Student: The target is GABA receptor-associated protein-like 2 from Percomorphaceae: MKWMFKEDHSLEHRCVESAKIRNKYPDRVPVIVEKVSGSQIVDIDKRKYLVPSDITVAQFMWIIRKRIQLPSEKAIFLFVDKTVPQSSLTMGQLYDKEKDEDGFLYVAYSGENTFG

The starting binder is a nanobody: EVQLVESGGGLVQPGGSLRLSCAASGFTISDHFMSWVRQAPGKGLEWIGRIDFFGGLAYNPSLKSLVTISRDNSKNTLYLQMNSLRAEDTATYYCAKEKDLFEFSADSPLYDYWGQGTTVTVSS

Modelled complex:
Amino acid sequence: MKWMFKEDHSLEHRCVESAKIRNKYPDRVPVIVEKVSGSQIVDIDKRKYLVPSDITVAQFMWIIRKRIQLPSEKAIFLFVDKTVPQSSLTMGQLYDKEKDEDGFLYVAYSGENTFG
Amino acid sequence: EVQLVESGGGLVQPGGSLRLSCAASGFTISDHFMSWVRQAPGKGLEWIGRIDFFGGLAYNPSLKSLVTISRDNSKNTLYLQMNSLRAEDTATYYCAKEKDLFEFSADSPLYDYWGQGTTVTVSS
């Protein structure tokens, strides 16, 4: 997947920003959320999130649903590195395992249960 | 207008209990992450805990045995129950509304609204 956040910001700037956020808010993790290309789900209007490390992936998914006002009958799926993360992991655990070299965790979302 | 008003502070003896209230207006507390934070005299801010809009609770591990956060959505009110109070729990206690979990800069504050605080003094 091509990330618009990486296209818009150099590696150096992304590393600096993530380090500043982690230093200022050590109990939070910086997360980039972007829609999978071609998915029919509603676009999210913001892509950079500061997420408490102690909430679960399941709770984060519900926060995203509420943020985009996704109707209860519509599905949403989250992907990290093309795989579906375990919903019981905390966002801090997921971040430690899957953060990018730039210090951000990249999360794709889709209305379909497949990546791409 | 968003307002947060804390109450229930006062003088209490060591070992005593207090229940603090935070009445919210201008927004629905169950739609947001809400936190209790305290500041002892001459010290920095210390986070106590948070309730999310699912009712999930998170506490500062050092305070977890002493405090309980709850809310009453019909009264739009957040509560902090404190037990077995000690002199070191003397502080001003604030409730705070977190900003929504979306785009931040590193310079953005974590909380967008604070109450004026209520003072708890634990003294024999």

Where do they meet?

Tutor: All structures and outcomes here are computed, not measured. Numbering runs sequentially along each chain, without an antibody scheme. The site includes the target's K48 to P52 strand, flanked by helical K20, I21 and K24 on one side and Q59, W62, I63 and R67 on the other. The binder's CDR3 covers the strand and reaches target K24, Y25 and R28, while CDR2 meets target D54 and the W62 helix. Each candidate is built on and compared with the reference, the best design so far.

Student: What would you expect F102Y/A106Y to do to binding?

Tutor: Probably nothing. Binder Y102 keeps phenylalanine's packing against target K46, Y49 and R67 and adds a hydrogen bond to R67, while Y106 repeats alanine's contacts with target K20 and K24. An extra hydrogen bond need not improve a design.

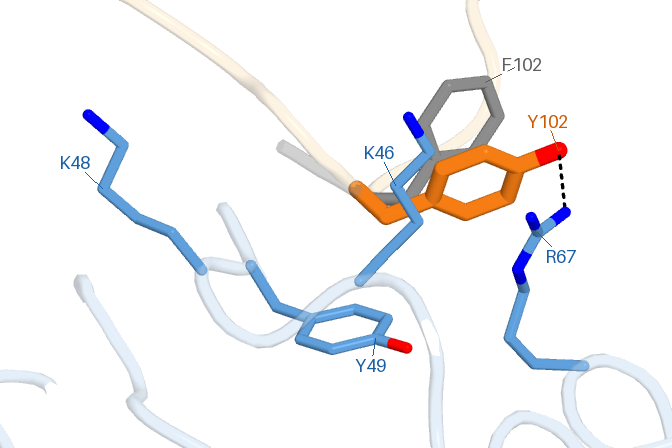
F102Y beside target K46, K48, Y49 and R67, with the old side chain gray, the new one orange and target residues blue. In every panel, a dashed line is a polar contact in that particular model; the discussion ignores those that don't recur across predictions.

Student: Is A106N/L110V expected to keep, gain or lose binding?

Tutor: Likely to lose it. In the reference, A106 rests against target K20, and L110 against target Y25 and R28. The candidate cannot be placed reliably, so its contacts offer no explanation, and neither substitution can be singled out.

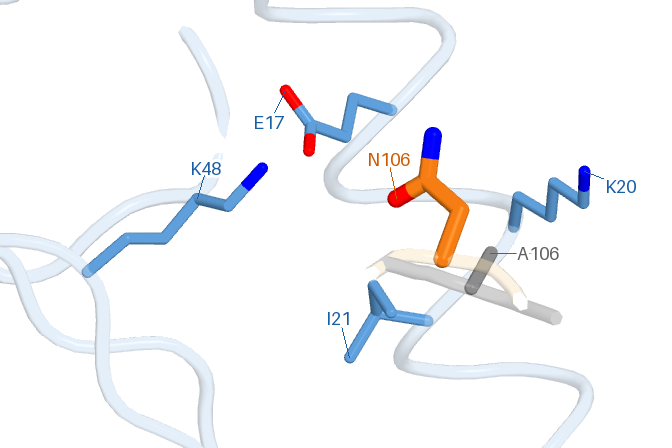
A106N with target E17, K20, I21 and K48.

Student: Does S108Q improve predicted binding?

Tutor: No, it's roughly neutral. Either residue makes a backbone hydrogen bond to target Y25, which suggests the side chain matters little. Nearby, binder F104 gains packing but loses its hydrogen bond to target K48.

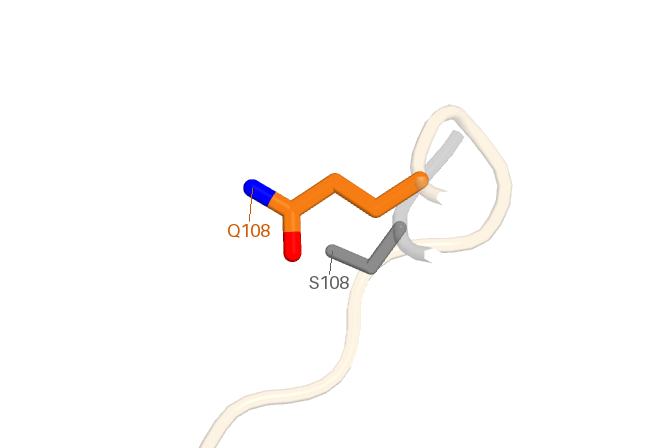
S108Q, with no target residue near enough to draw.

Student: How does R50Y/F53E change modelled binding?

Tutor: It erodes it. Binder R50 forms a salt bridge with target D54, and binder F53 lies against target I63. The candidate has no dependable structure, but removing a charge partner and putting a carboxylate beside a hydrophobic residue could both be costly.

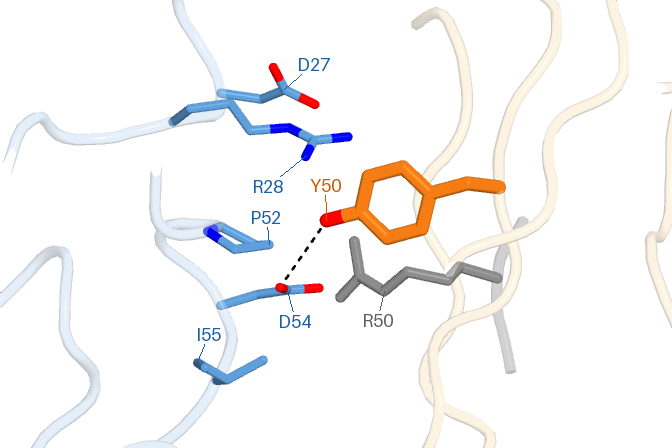
R50Y with target D27, R28, P52, D54 and I55.

Student: What should D107Q do to binding strength, if anything?

Tutor: Probably nothing. Aspartate's backbone hydrogen bond to target K24 gives way to a glancing contact, while binder L110 gains a backbone hydrogen bond to target Y25, perhaps in compensation.

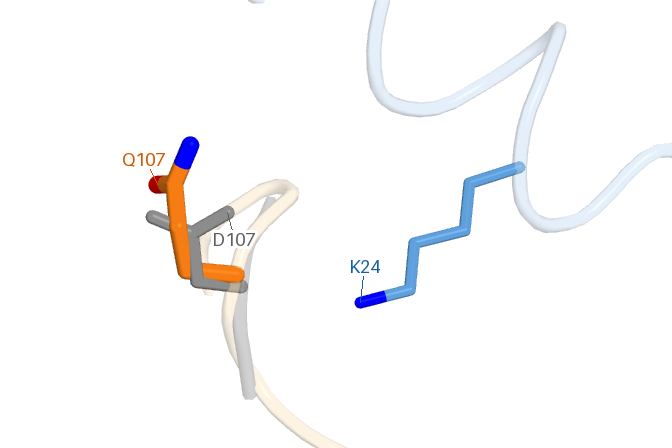
D107Q beside target K24.

Student: Would A58R/F102H keep, gain or lose binding?

Tutor: It is likely to gain, and it becomes the reference. In CDR2, A58 hardly reaches target D54, whereas arginine packs against it, forms a salt bridge and hydrogen-bonds to its backbone. Binder H102 retains the old packing and adds a hydrogen bond to target R67, though binder E103 and F104 lose backbone bonds to target K48. The new charge pair is a plausible cause, but this candidate cannot separate the substitutions.

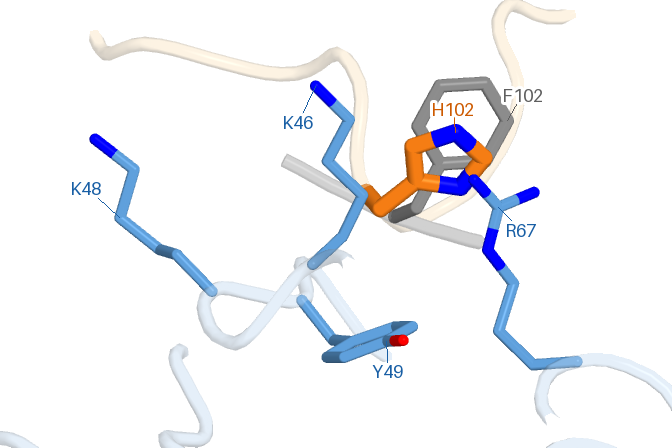
F102H with target K46, K48, Y49 and R67.

Student: Is A106Q/L110M predicted to improve binding?

Tutor: No, it's about even. Glutamine preserves alanine's contacts with target K20 and K24. Methionine covers target Y25 and R28 as leucine does, though without the backbone bond to Y25, so another long hydrophobic side chain seems acceptable there.

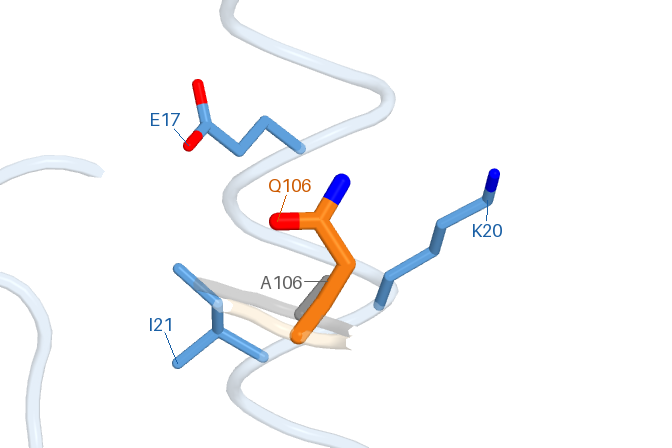
A106Q with target E17, K20 and I21.

Student: Briefly, how does R58D change expected binding?

Tutor: It erodes it. The salt bridge, packing and hydrogen bond to target D54 all disappear, leaving two negative charges close together. Lost attraction and added repulsion probably both contribute.

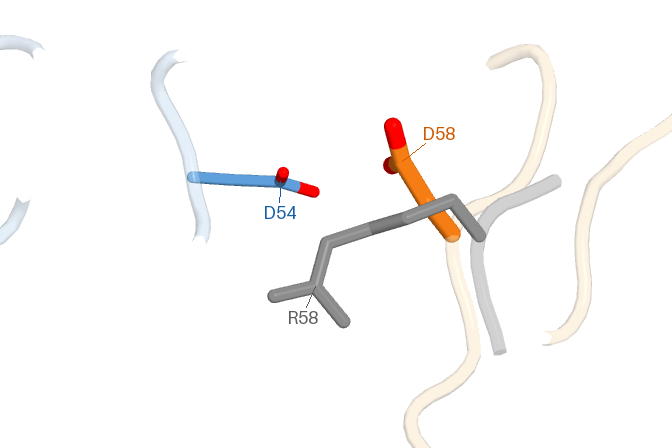
R58D beside target D54.

Student: What would you expect from F54H?

Tutor: Probably weaker binding. Binder F54 lies across target Q59, W62 and I63. No trustworthy arrangement emerges for the candidate, so I can only infer that the smaller, more polar ring suits this largely hydrophobic helix face poorly.

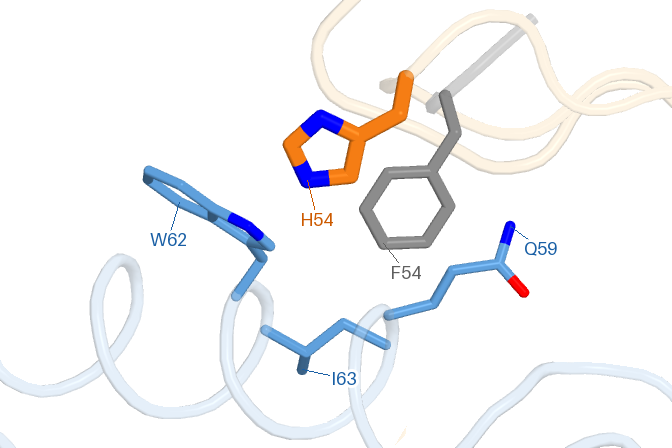
F54H with target Q59, W62 and I63.

Student: Is F53V/F54N likely to keep, gain or lose binding?

Tutor: Likely to lose it. Both phenylalanines pack against the target helix, whereas valine only grazes target I63 and asparagine only grazes target Q59. The shorter side chains appear to leave that surface uncovered, although their shares of the loss are unknown.

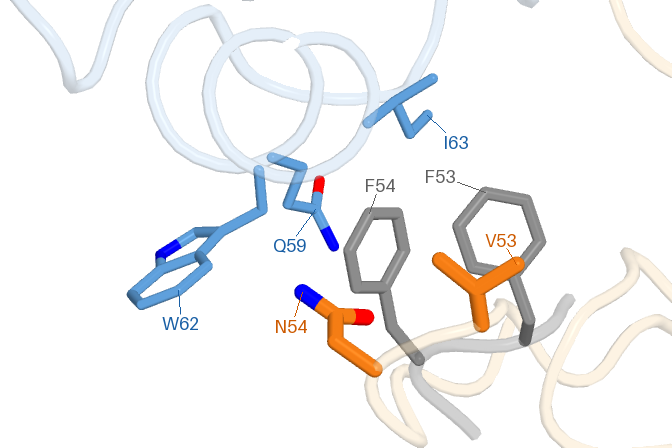
F53V/F54N with target Q59, W62 and I63.

Student: Does R50W/D52I improve computed binding?

Tutor: No, it makes it worse. Tryptophan settles against target P52 and removes a positive charge near target R28, but gives up the salt bridge to target D54. Binder position 52 stays marginal, brushing target Q59 instead of I55, and binder F54 loses target I63. The new packing may not repay those losses.

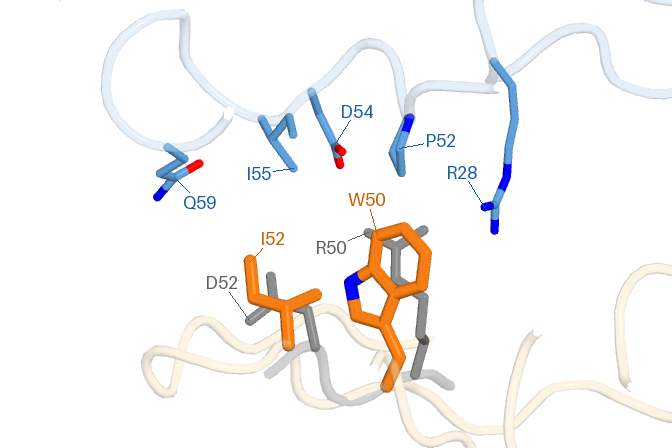
R50W/D52I with target R28, P52, D54, I55 and Q59.

Student: How does S105N affect predicted binding?

Tutor: It leaves it as is. Serine skims target E17 and Y25, and asparagine skims target K48. Neither small polar residue appears to contribute much.

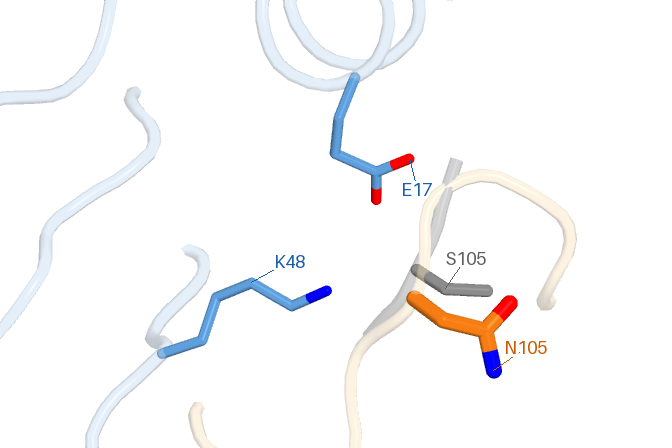
S105N with target E17 and K48.

Student: What might F53Y do to binding strength?

Tutor: Probably nothing. Either ring rests on target I63, and the added hydroxyl finds no evident partner. Binder R58 loses its hydrogen bond to the backbone of target D54 without apparent cost.

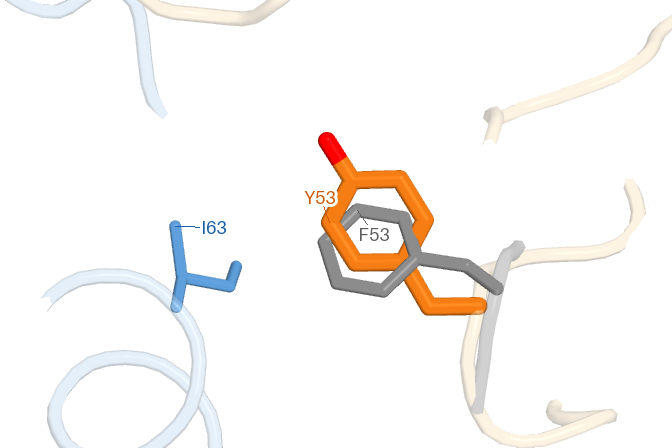
F53Y beside target I63.

Student: Should H102E keep, gain or lose binding?

Tutor: It is likely to keep it. Glutamate still lies against target K46, Y49 and R67, with a salt bridge to R67 replacing histidine's hydrogen bond. Backbone bonds from binder E103 and F104 to target K48 return, while binder R58 loses its bond to the target backbone. Position 102 seems to accept varied chemistry that preserves the packing.

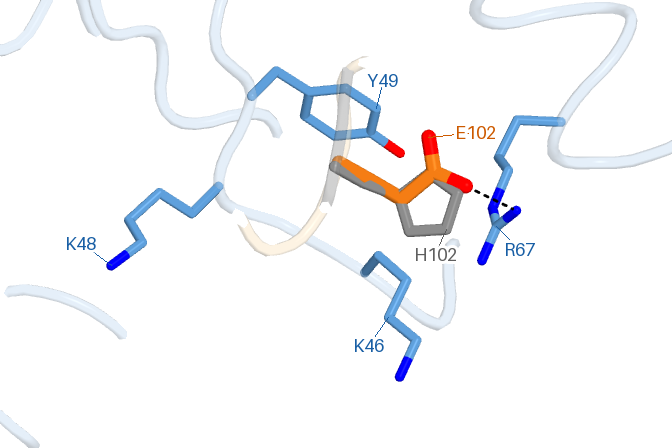
H102E with target K46, K48, Y49 and R67.

Student: Does F53I improve modelled binding?

Tutor: Yes, and it joins A58R/F102H in the reference. Phenylalanine packs against target I63 alone, while isoleucine engages both W62 and I63. Its branched shape may fit the helix better than a flat ring, with more reach than valine. The gain comes despite binder R58 losing its hydrogen bond to the target backbone.

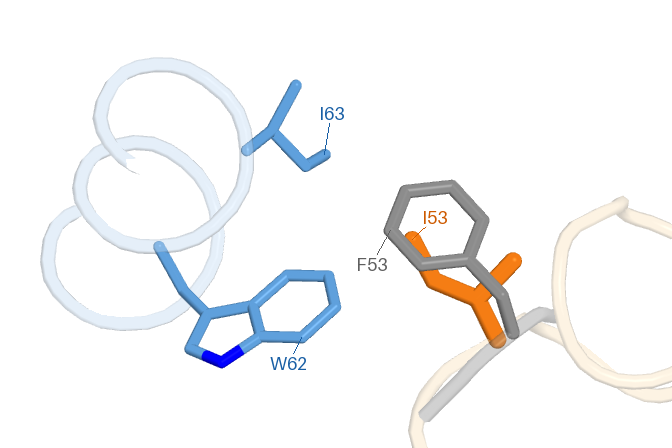
F53I with target W62 and I63.

Student: How does F104Y/S108L change expected binding?

Tutor: It leaves it much as it is. Tyrosine keeps target I21 and L50 and exchanges Y25 for K48 and Y49. Leucine retains serine's backbone bonds to target K24 and Y25, which again seem indifferent to the side chain. Binder D107 also gains a salt bridge to target K20, with no net benefit.

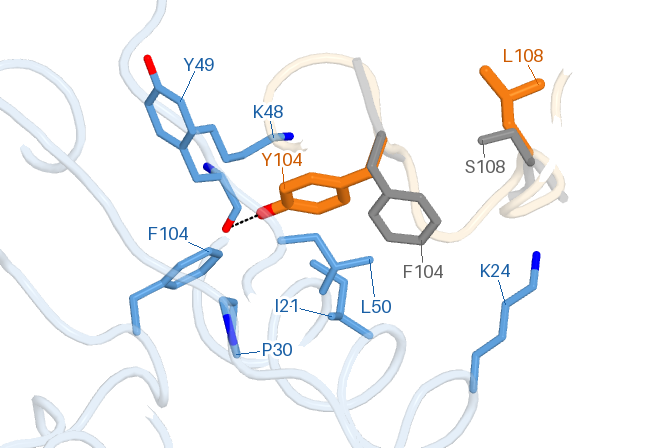
Binder F104Y/S108L with target I21, K24, P30, K48, Y49, L50 and the target's own F104.

Student: What would you expect R58F to do to binding?

Tutor: Probably weaken it. Phenylalanine still lies against target D54 but cannot form the salt bridge, and new contacts from binder F104 and D107 do not make up for it. Together with R58D, this suggests that positive charge matters here beyond bulk.

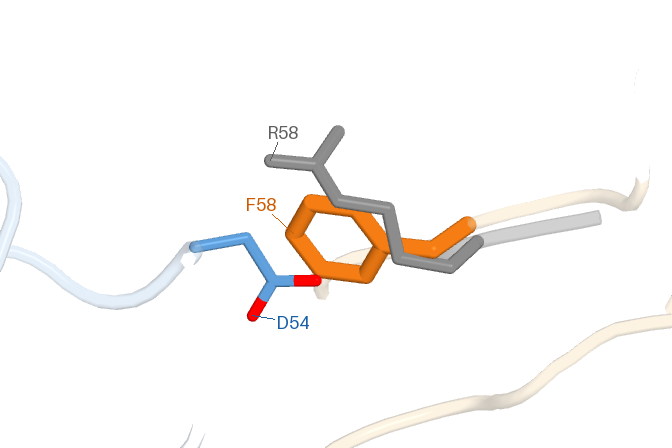
R58F beside target D54.

Student: Is F104I/P109D expected to keep, gain or lose binding?

Tutor: Likely to gain, so both substitutions enter the reference. Isoleucine keeps target Y25 and L50 but lets go of I21, and aspartate, like proline, only brushes target Y25. Binder L101 picks up target Y49, while binder L110 loses target R28. These contacts do not clearly explain the gain. The loop may sit better, or an acid may suit the basic surroundings, but neither substitution is isolated.

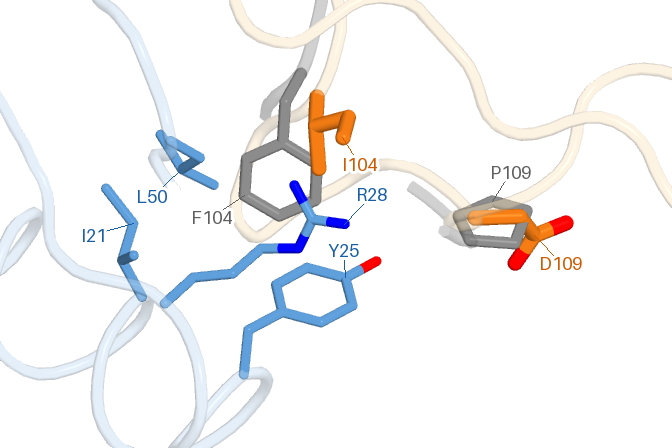
F104I/P109D with target I21, Y25, R28 and L50.

Student: Does F54M/I104M improve predicted binding?

Tutor: No, it makes it far worse. Binder M54 keeps target Q59 and W62 but loses I63, and binder M104 keeps target L50 while trading Y25 for R28. Binder L110 also stops packing against Y25, although binder F33 and D52 gain contacts with the W62 helix. Flexible methionines may fill these two patches less snugly, but the blame cannot be divided.

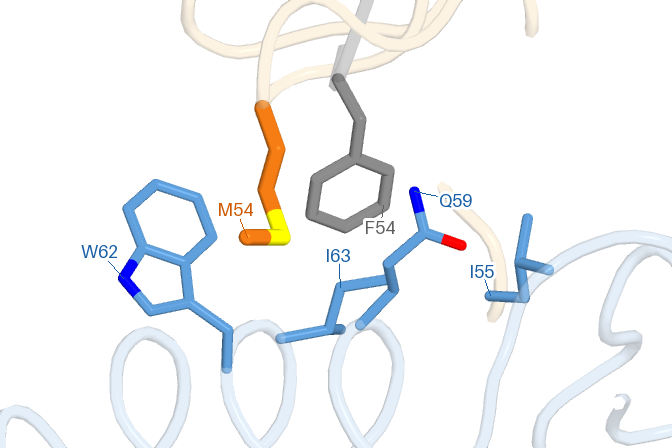
F54M with target I55, Q59, W62 and I63.

Student: Which design ranks highest overall?

Tutor: The one carrying F53I/A58R/F102H/F104I/P109D. It is predicted to bind far better than the start, with a confidently modelled interface. Its sequence is: EVQLVESGGGLVQPGGSLRLSCAASGFTISDHFMSWVRQAPGKGLEWIGRIDIFGGLRYNPSLKSLVTISRDNSKNTLYLQMNSLRAEDTATYYCAKEKDLHEISADSDLYDYWGQGTTVTVSS

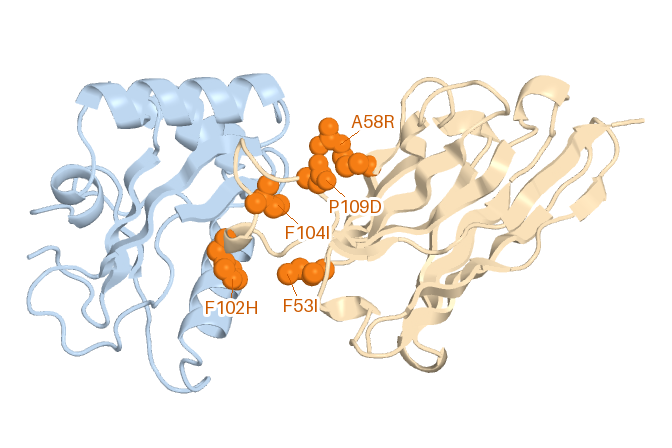
The final complex, with the target pale blue, the binder pale orange and side chains that differ from the start as orange spheres.

Student: What does this target want from a binder?

Tutor: In CDR2, the predictions favor hydrophobic cover for target W62 and I63, with isoleucine at binder position 53 and phenylalanine at 54. They also favor positive charge beside target D54, from binder R58 and, less certainly, R50, which changes only in paired substitutions.

In CDR3, the favored design lays L101 along the target strand, I104 against target Y25 and L50, and L110 against Y25. Binder E98 and D107 pair with target R28 and K20, though E98 and L101 are never varied, and I104 and D109 are supported only together. Binder positions 102, 105, 107 and 108 look tolerant, and extra polar contacts there bring no reliable gain.

The predictions argue against an acid or a neutral ring at binder position 58, against smaller polar residues at 54, and above all against methionines at 54 and 104 together.